Side-chain swaps in a minibinder against a Knr4/Smi1-like domain-containing protein

The target is a Knr4/Smi1-like domain-containing protein: MSSNDDQIAQAESRLGVRFPADYRTFLATGGSVSRFVLSADDFLMINAIEELVDVNEAGDIHERFPGGVVIGRDGDREMLTYDFRQEPPALFLLDNSAQDWSAAIHQATLLTTLLEQFPEHGWNWDDQEPATQ

The starting minibinder: LKEVGELFNQILAIAQGITKSSEVSSRLYRFLKSVLDVIKVADPETQEKIIEELRKMREQLKEDLKEVEEERRRSGGGSSNQ

In silico complex, binder last:
């Protein structure tokens, strides 16, 4: 599993970003997530490193969402996406039919925060801060 | 219905370990969500029958995961380059 460091570095190079430390640690431990929250009818999935580049090279992600790196989904229409136009990058939900960041819904600055709160709260649907632009 | 949520999470986690595909996991989630919707309105006898079938599925998926993980250890430990 320590060979994941090479895969992670390759993904960073291909995507032109440097992953936040907590996400990098999550990937380095071979992480992926599938989590359903019955009380909210919410589902979270985070891509394994093996499909991360392919997901982001498909579907004009970089054209629609400058600085965006998709790392997961809600199982339906939403994509969990880092906004690397800001430092530190924050996590948002983007509808897969959206054409830009304008309707993005902020989730968390840190992946570990999202993962810790998700079992109790599911997604944060309150739109408190739109992505830049 | 609390135990149904935990059962769904176990099934979903095991399945993601087997496939490592977000598309396959999403399809399974949507199926299980439809099953949940049926459970919510079914009579207690029907609810229990559905839950028992899900438990059987979980146990079979556990066995499938063991086989997949064994194959990955034998294959992934090699010097394969593809």
């Amino acid at each position: 599993m320590s060979s994941n460091d090479d895969q992670i570095a390759q993904a960073e190079s291909r995507l032109g970003v440097r992953f936040p430390a907590d996400y990098r640690t999550f990937l380095a431990t071979g992480g992926s997530v599938s989590r359903f929250v019955l009380s909210a009818d919410d589902f979270l999935m985070i891509n394994a490193i093996e499909e991360l580049v392919d997901v982001n090279e498909a579907g004009d992600i970089h054209e629609r969402f400058p600085g965006g790196v998709v790392i997961g989904r809600d199982g339906d229409r939403e994509m969990l996406t880092y906004d690397f136009r800001q430092e530190p990058p924050a996590l948002f939900l983007l509808d897969n039919s959206a054409q830009d960041w304008s309707a993005a819904i902020h989730q968390a600055t840190l992946l570990t925060t999202l993962l810790e709160q998700f079992p109790e709260h599911g997604w944060n649907w309150d739109d408190q801060e739109p992505a830049t632009q | 219905l609390k135990e149904v949520g935990e059962l769904f999470n176990q099934i979903l986690a095991i399945a993601q370990g087997i496939t490592k595909s977000s598309e396959v996991s999403s399809r399974l989630y949507r199926f299980l969500k439809s099953v949940l919707d049926v459970i919510k309105v079914a009579d207690p006898e029907t609810q229990e029958k559905i839950i028992e079938e899900l438990r059987k599925m979980r146990e079979q998926l556990k066995e499938d995961l063991k086989e997949v993980e064994e194959e990955r250890r034998r294959s992934g430990g090699g010097s394969s380059n593809q």

All structures and binding changes here are computational predictions, not experimental observations.

1. In the prediction, S25→I renders the binder stickier toward the target. Both side chains, on the binder's second helix, rest against target M45, and the larger, nonpolar isoleucine probably makes a better partner for methionine. Although binder Q16 loses its hydrogen bond to the backbone of target I46, this candidate becomes the baseline.

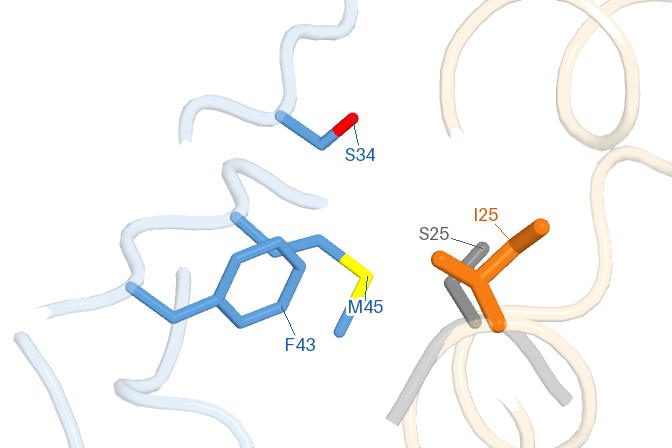
S25→I beside target S34, F43 and M45, with the old side chain gray, the new one orange and target residues blue. These views use one predicted model apiece and draw its polar contacts as dashes; only those that persist from model to model count as bonds in the text.

2. Under Q16→N, the modelled interface becomes neither stronger nor weaker. The glutamine, on the first helix, lies against target S34 and hydrogen-bonds to its side chain and backbone, whereas the shorter asparagine bonds to target S32. One polar arrangement seems about as good as the other, and the baseline keeps Q16.

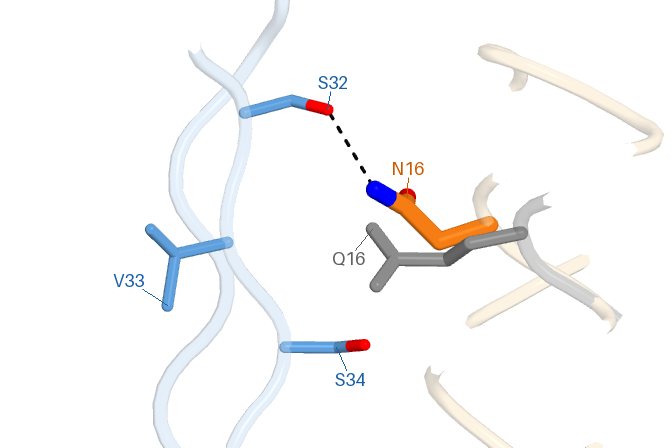
Q16→N beside target S32, V33 and S34.

3. The thing to know about L12→F with I25→R is that the pair strengthens the predicted interaction. On the first helix, leucine touches only target F43, while phenylalanine also reaches S34 and F36. Arginine keeps the contact with target M45 and adds hydrogen bonds to S32, S34 and the backbone of V33 and I46. Broader aromatic packing and the new polar network could each contribute, and both swaps enter the baseline.

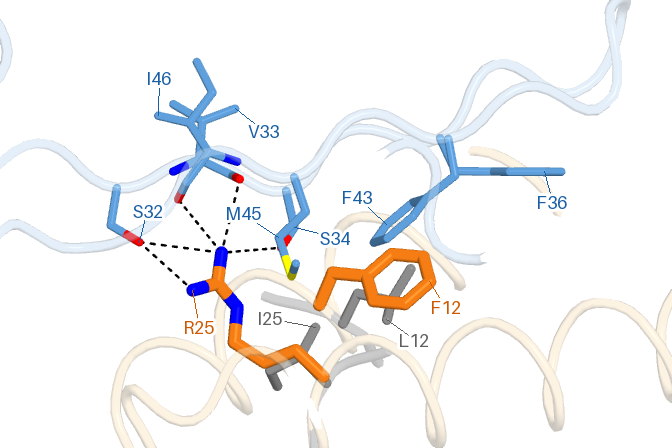
L12→F and I25→R among target S32, V33, S34, F36, F43, M45 and I46.

4. What happens to computed binding with Y29→M and R30→N is that it drops sharply. Tyrosine, on the second helix, sits against target F36, F43 and G75; methionine keeps F43 and finds M45 but lets the others go. Asparagine loses the arginine's hydrogen bond to the target G75 backbone, and binder F12 also comes off target F36. Either swap could be responsible, and neither is kept.

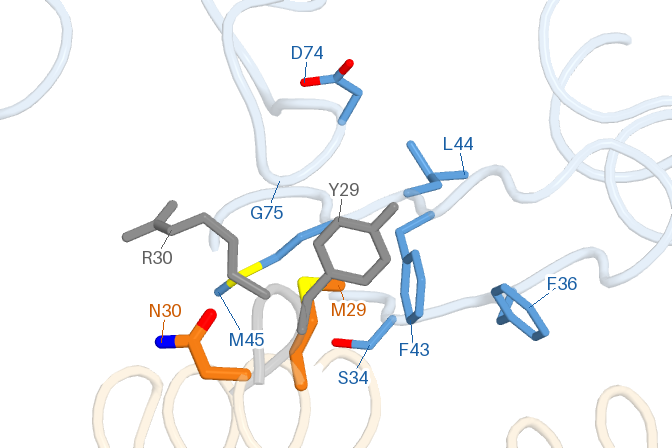
Y29→M and R30→N near target F36, F43, M45 and G75.

5. The candidate with L36→F and K40→Y looks like a worse binder than the baseline in the model. Farther along the second helix, binder L36 touches target F36 and L38, but its bulkier replacement meets only L38. Tyrosine gives up the lysine's salt bridge to target D41 and finds no stable partner. Binder K33 picks up a bridge to D41, apparently without making up the difference, so the baseline stands.

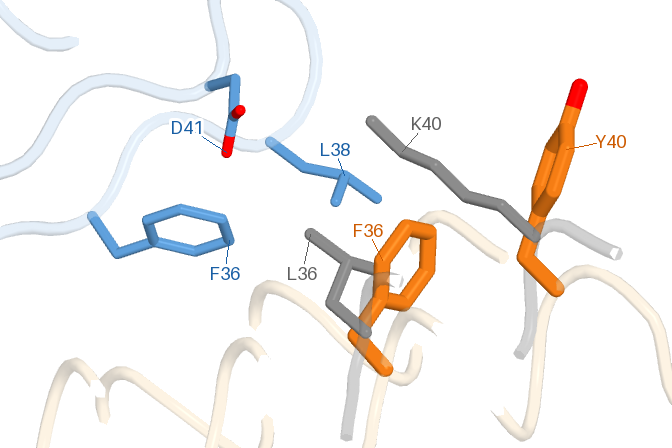
Binder swaps L36→F and K40→Y near target F36, L38 and D41.

6. R25→K is predicted to make the binder less sticky toward the target. Lysine preserves the positive charge and the contact with target M45, but the hydrogen bonds from this position to target S32, S34, V33 and I46 all disappear. This suggests that arginine's value lies in its branched guanidinium group, which can donate bonds in several directions at once. R25 stays.

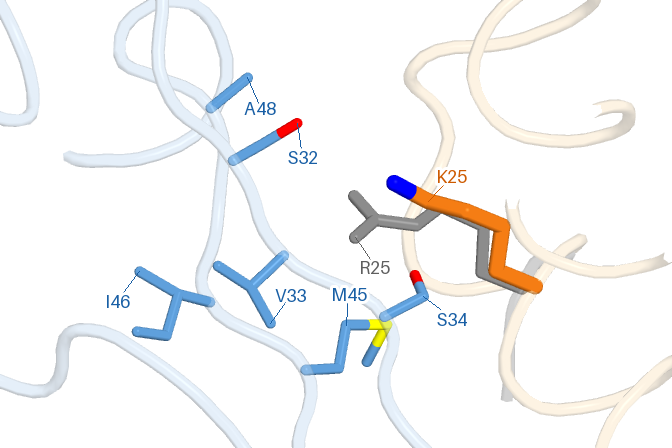
R25→K beside target S32, V33, S34, M45 and I46.

7. Under F12→W, the interface is expected to become much weaker. Phenylalanine fits against target S34, F36 and F43, whereas with tryptophan the binder cannot be placed reliably. The double ring may be too large for this spot, though there are no trustworthy new contacts to confirm it. The baseline keeps F12.

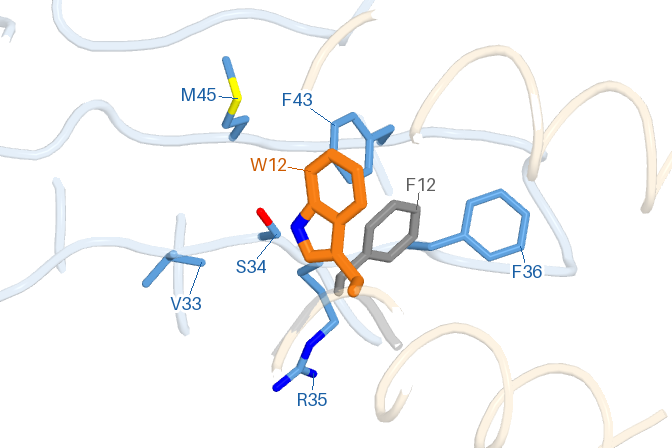
F12→W, laid onto the baseline's pose, near target S34, F36 and F43.

8. The point about L1→Y with F8→H is that together they greatly weaken the predicted interaction. Binder L1, in the terminal loop, only grazes target L38, while F8 on the first helix lies against target F36. The candidate's position on the target is too uncertain to interpret. Putting a more polar ring at a hydrophobic contact is a plausible cause, but the swaps are not tested separately, and both are dropped.

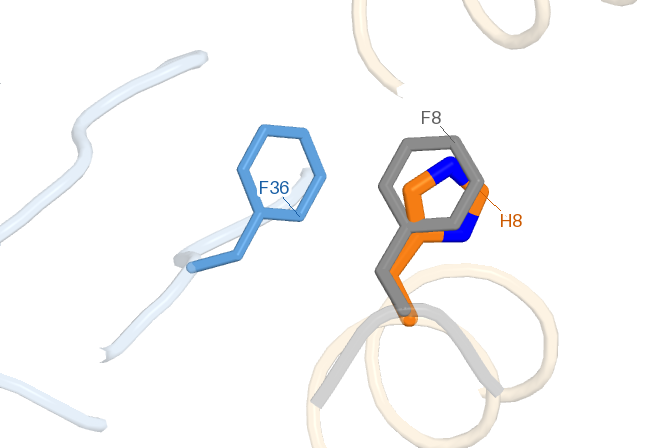
F8→H beside target F36.

9. With F12→Y, computed binding goes down. Tyrosine meets the same target residues as phenylalanine, S34, F36 and F43, so the contacts do not explain the loss. Perhaps partly burying the hydroxyl costs water interactions that the target does not replace. F12 stays.

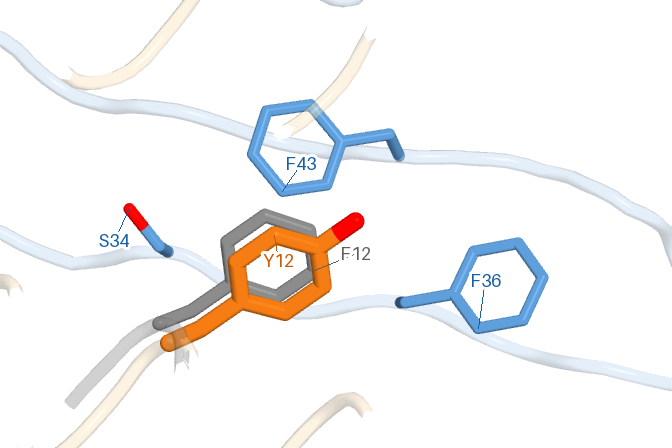
F12→Y against target S34, F36 and F43.

10. The R25→D candidate looks like a far worse binder than the baseline in the prediction. Aspartate still touches target M45 and hydrogen-bonds to S34, but loses the bonds to S32 and the backbone of V33 and I46. Binder F12 also slips off target F36. A short carboxylate presumably lacks both the reach and the donor groups to engage backbone carbonyls, and the arginine is retained.

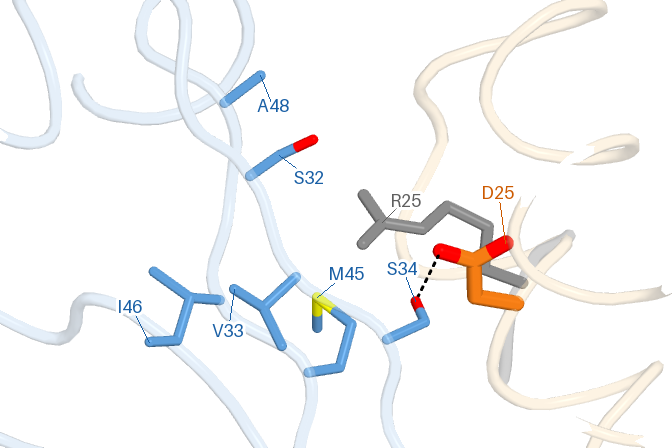
R25→D beside target S32, V33, S34, M45 and I46.

11. In the model, S26→M renders the binder stickier toward the target. Serine, on the second helix, touches only target G75, while methionine extends to M45 as well. Binder K33 gains a salt bridge to target D41, and binder R30 loses its bond to the G75 backbone. The added nonpolar packing probably helps outweigh that loss, and M26 joins the baseline.

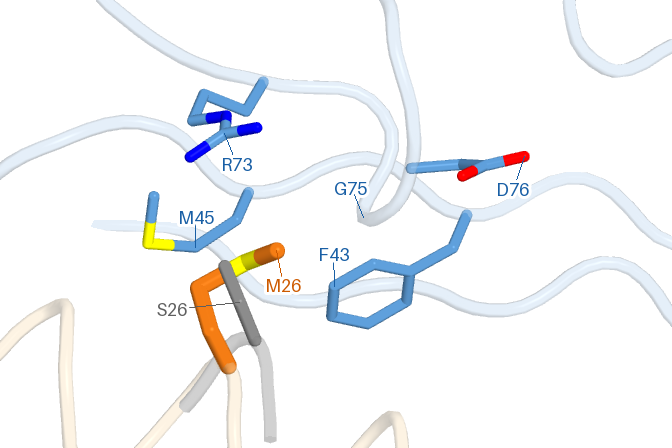
S26→M near target F43, M45, R73 and G75.

12. Under G5→V, the predicted interface becomes far weaker. Glycine, on the first helix, just brushes target F36 and L38; valine instead meets target S39, A40 and P119. Meanwhile binder N9 loses its packing and backbone hydrogen bond with target F36, and binder K20 leaves target A48. The branched side chain seems to wedge the binder out of position, so G5 stays.

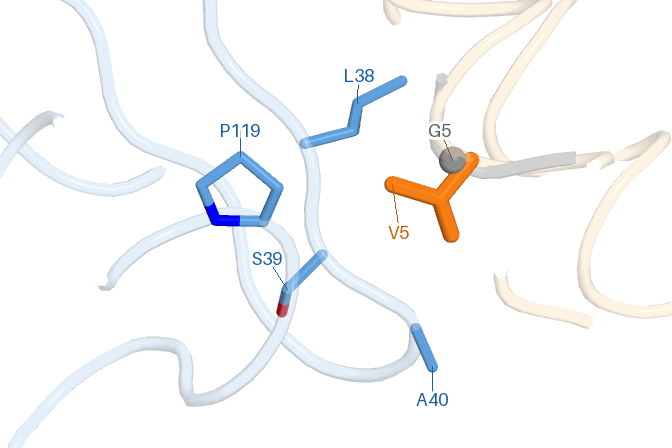
G5→V, with the old binder laid onto the new pose, near target L38, S39, A40 and P119.

13. What matters about Q16→N with K20→S is that the pair strengthens the modelled interaction. Glutamine touches target V33 and bonds to the backbone of S32 and S34, whereas asparagine bonds to the S34 side chain. In the loop between the helices, lysine rests on target A48, while serine only skims A48, E50 and E51. Binder M26 also gains contact with target R73. These shifts offer no clear explanation, and since Q16→N alone is neutral on a different baseline, neither swap can take the credit. Both are carried forward.

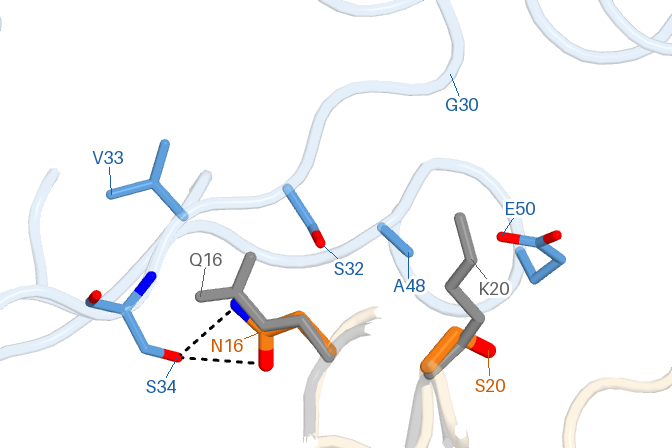
Q16→N and K20→S near target S32, V33, S34, A48 and E50.

14. What happens to predicted binding with S22→N and Y29→R is that it falls steeply. Binder S22, early in the second helix, touches target M45 and hydrogen-bonds to E51 through both its backbone and side chain, while binder Y29 covers target F36, F43 and G75. No dependable arrangement emerges for the candidate. Crowding near E51 or placing a charge against the phenylalanines could each be at fault, and neither swap is kept.

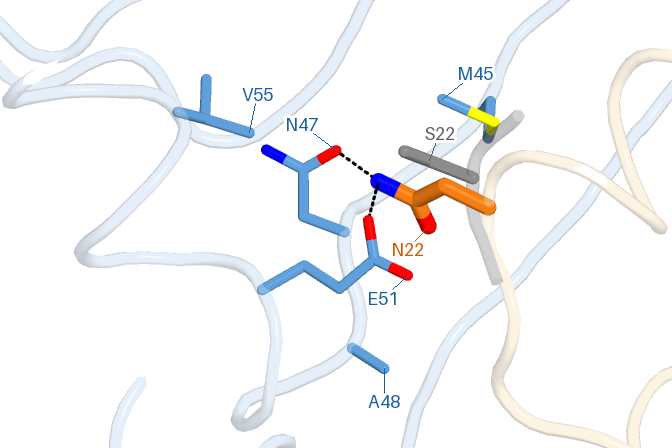
S22→N near target M45, N47, A48 and E51.

15. The S79→N candidate looks like neither a better nor a worse binder than the baseline in the calculation. The position lies in the binder's C-terminal tail, where neither side chain makes lasting contact with the target, which probably accounts for the indifference. The baseline keeps S79.

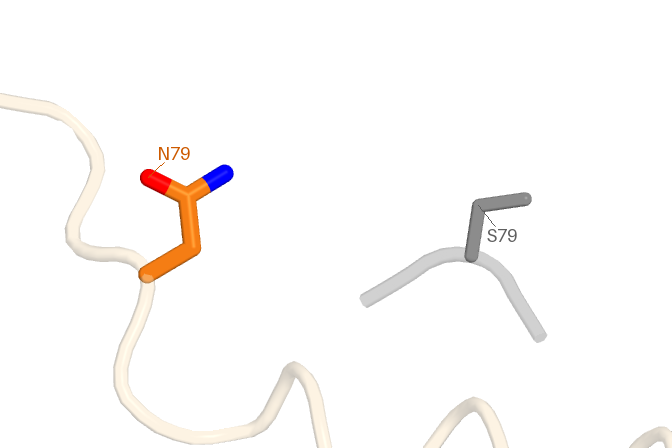
S79→N, with the old binder laid onto the new pose and no target residue close enough to draw.

16. M26→A with N81→R is predicted to leave the binder less sticky toward the target. Methionine by now lies against target F43, M45, R73 and G75, while alanine scarcely reaches M45 and R73; binder S22 also loses touch with M45. Tail position 81 has no settled partner before or after, so lost packing at 26 is the likelier cause, though it is not isolated. Neither swap is adopted.

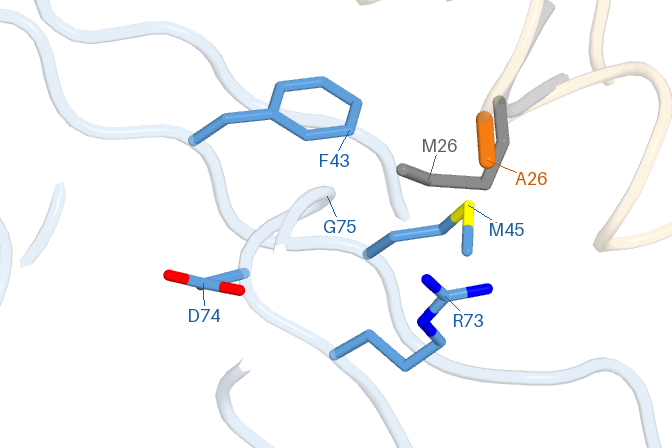
M26→A near target F43, M45, R73 and G75.

The best design of the series is candidate 13, which carries L12→F, Q16→N, K20→S, S25→R and S26→M and is predicted, with a confidently modelled interface, to bind far better than the start: LKEVGELFNQIFAIANGITSSSEVRMRLYRFLKSVLDVIKVADPETQEKIIEELRKMREQLKEDLKEVEEERRRSGGGSSNQ

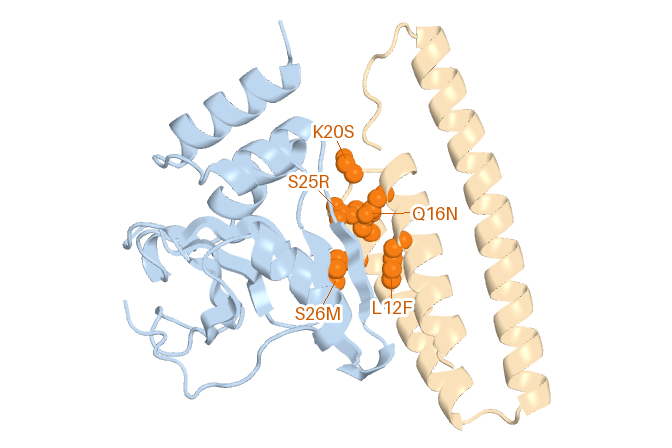
The whole final complex, with the target pale blue, the binder pale orange and side chains that differ from the start as orange spheres.

The predictions favor a binder that covers the target's hydrophobic F36, F43 and M45 and hydrogen-bonds to the strands around them. On the binder, the clearest preferences are phenylalanine at 12, over tyrosine or tryptophan; arginine at 25, which both packs and bonds to the target backbone; and a long nonpolar side chain such as methionine at 26. Position 16 accommodates either asparagine or glutamine.

The binder's aromatic F8 and Y29, aliphatic L36 and small polar S22 also look worth keeping, though each is changed only alongside another swap. Binder N9 adds a hydrogen bond to the target F36 backbone, and binder K33 supplies a positive partner for target D41. The predictions disfavor valine in place of binder G5, extra bulk or polarity at 12, and lysine or aspartate at 25, and they show no gain from the swaps tried in the C-terminal tail.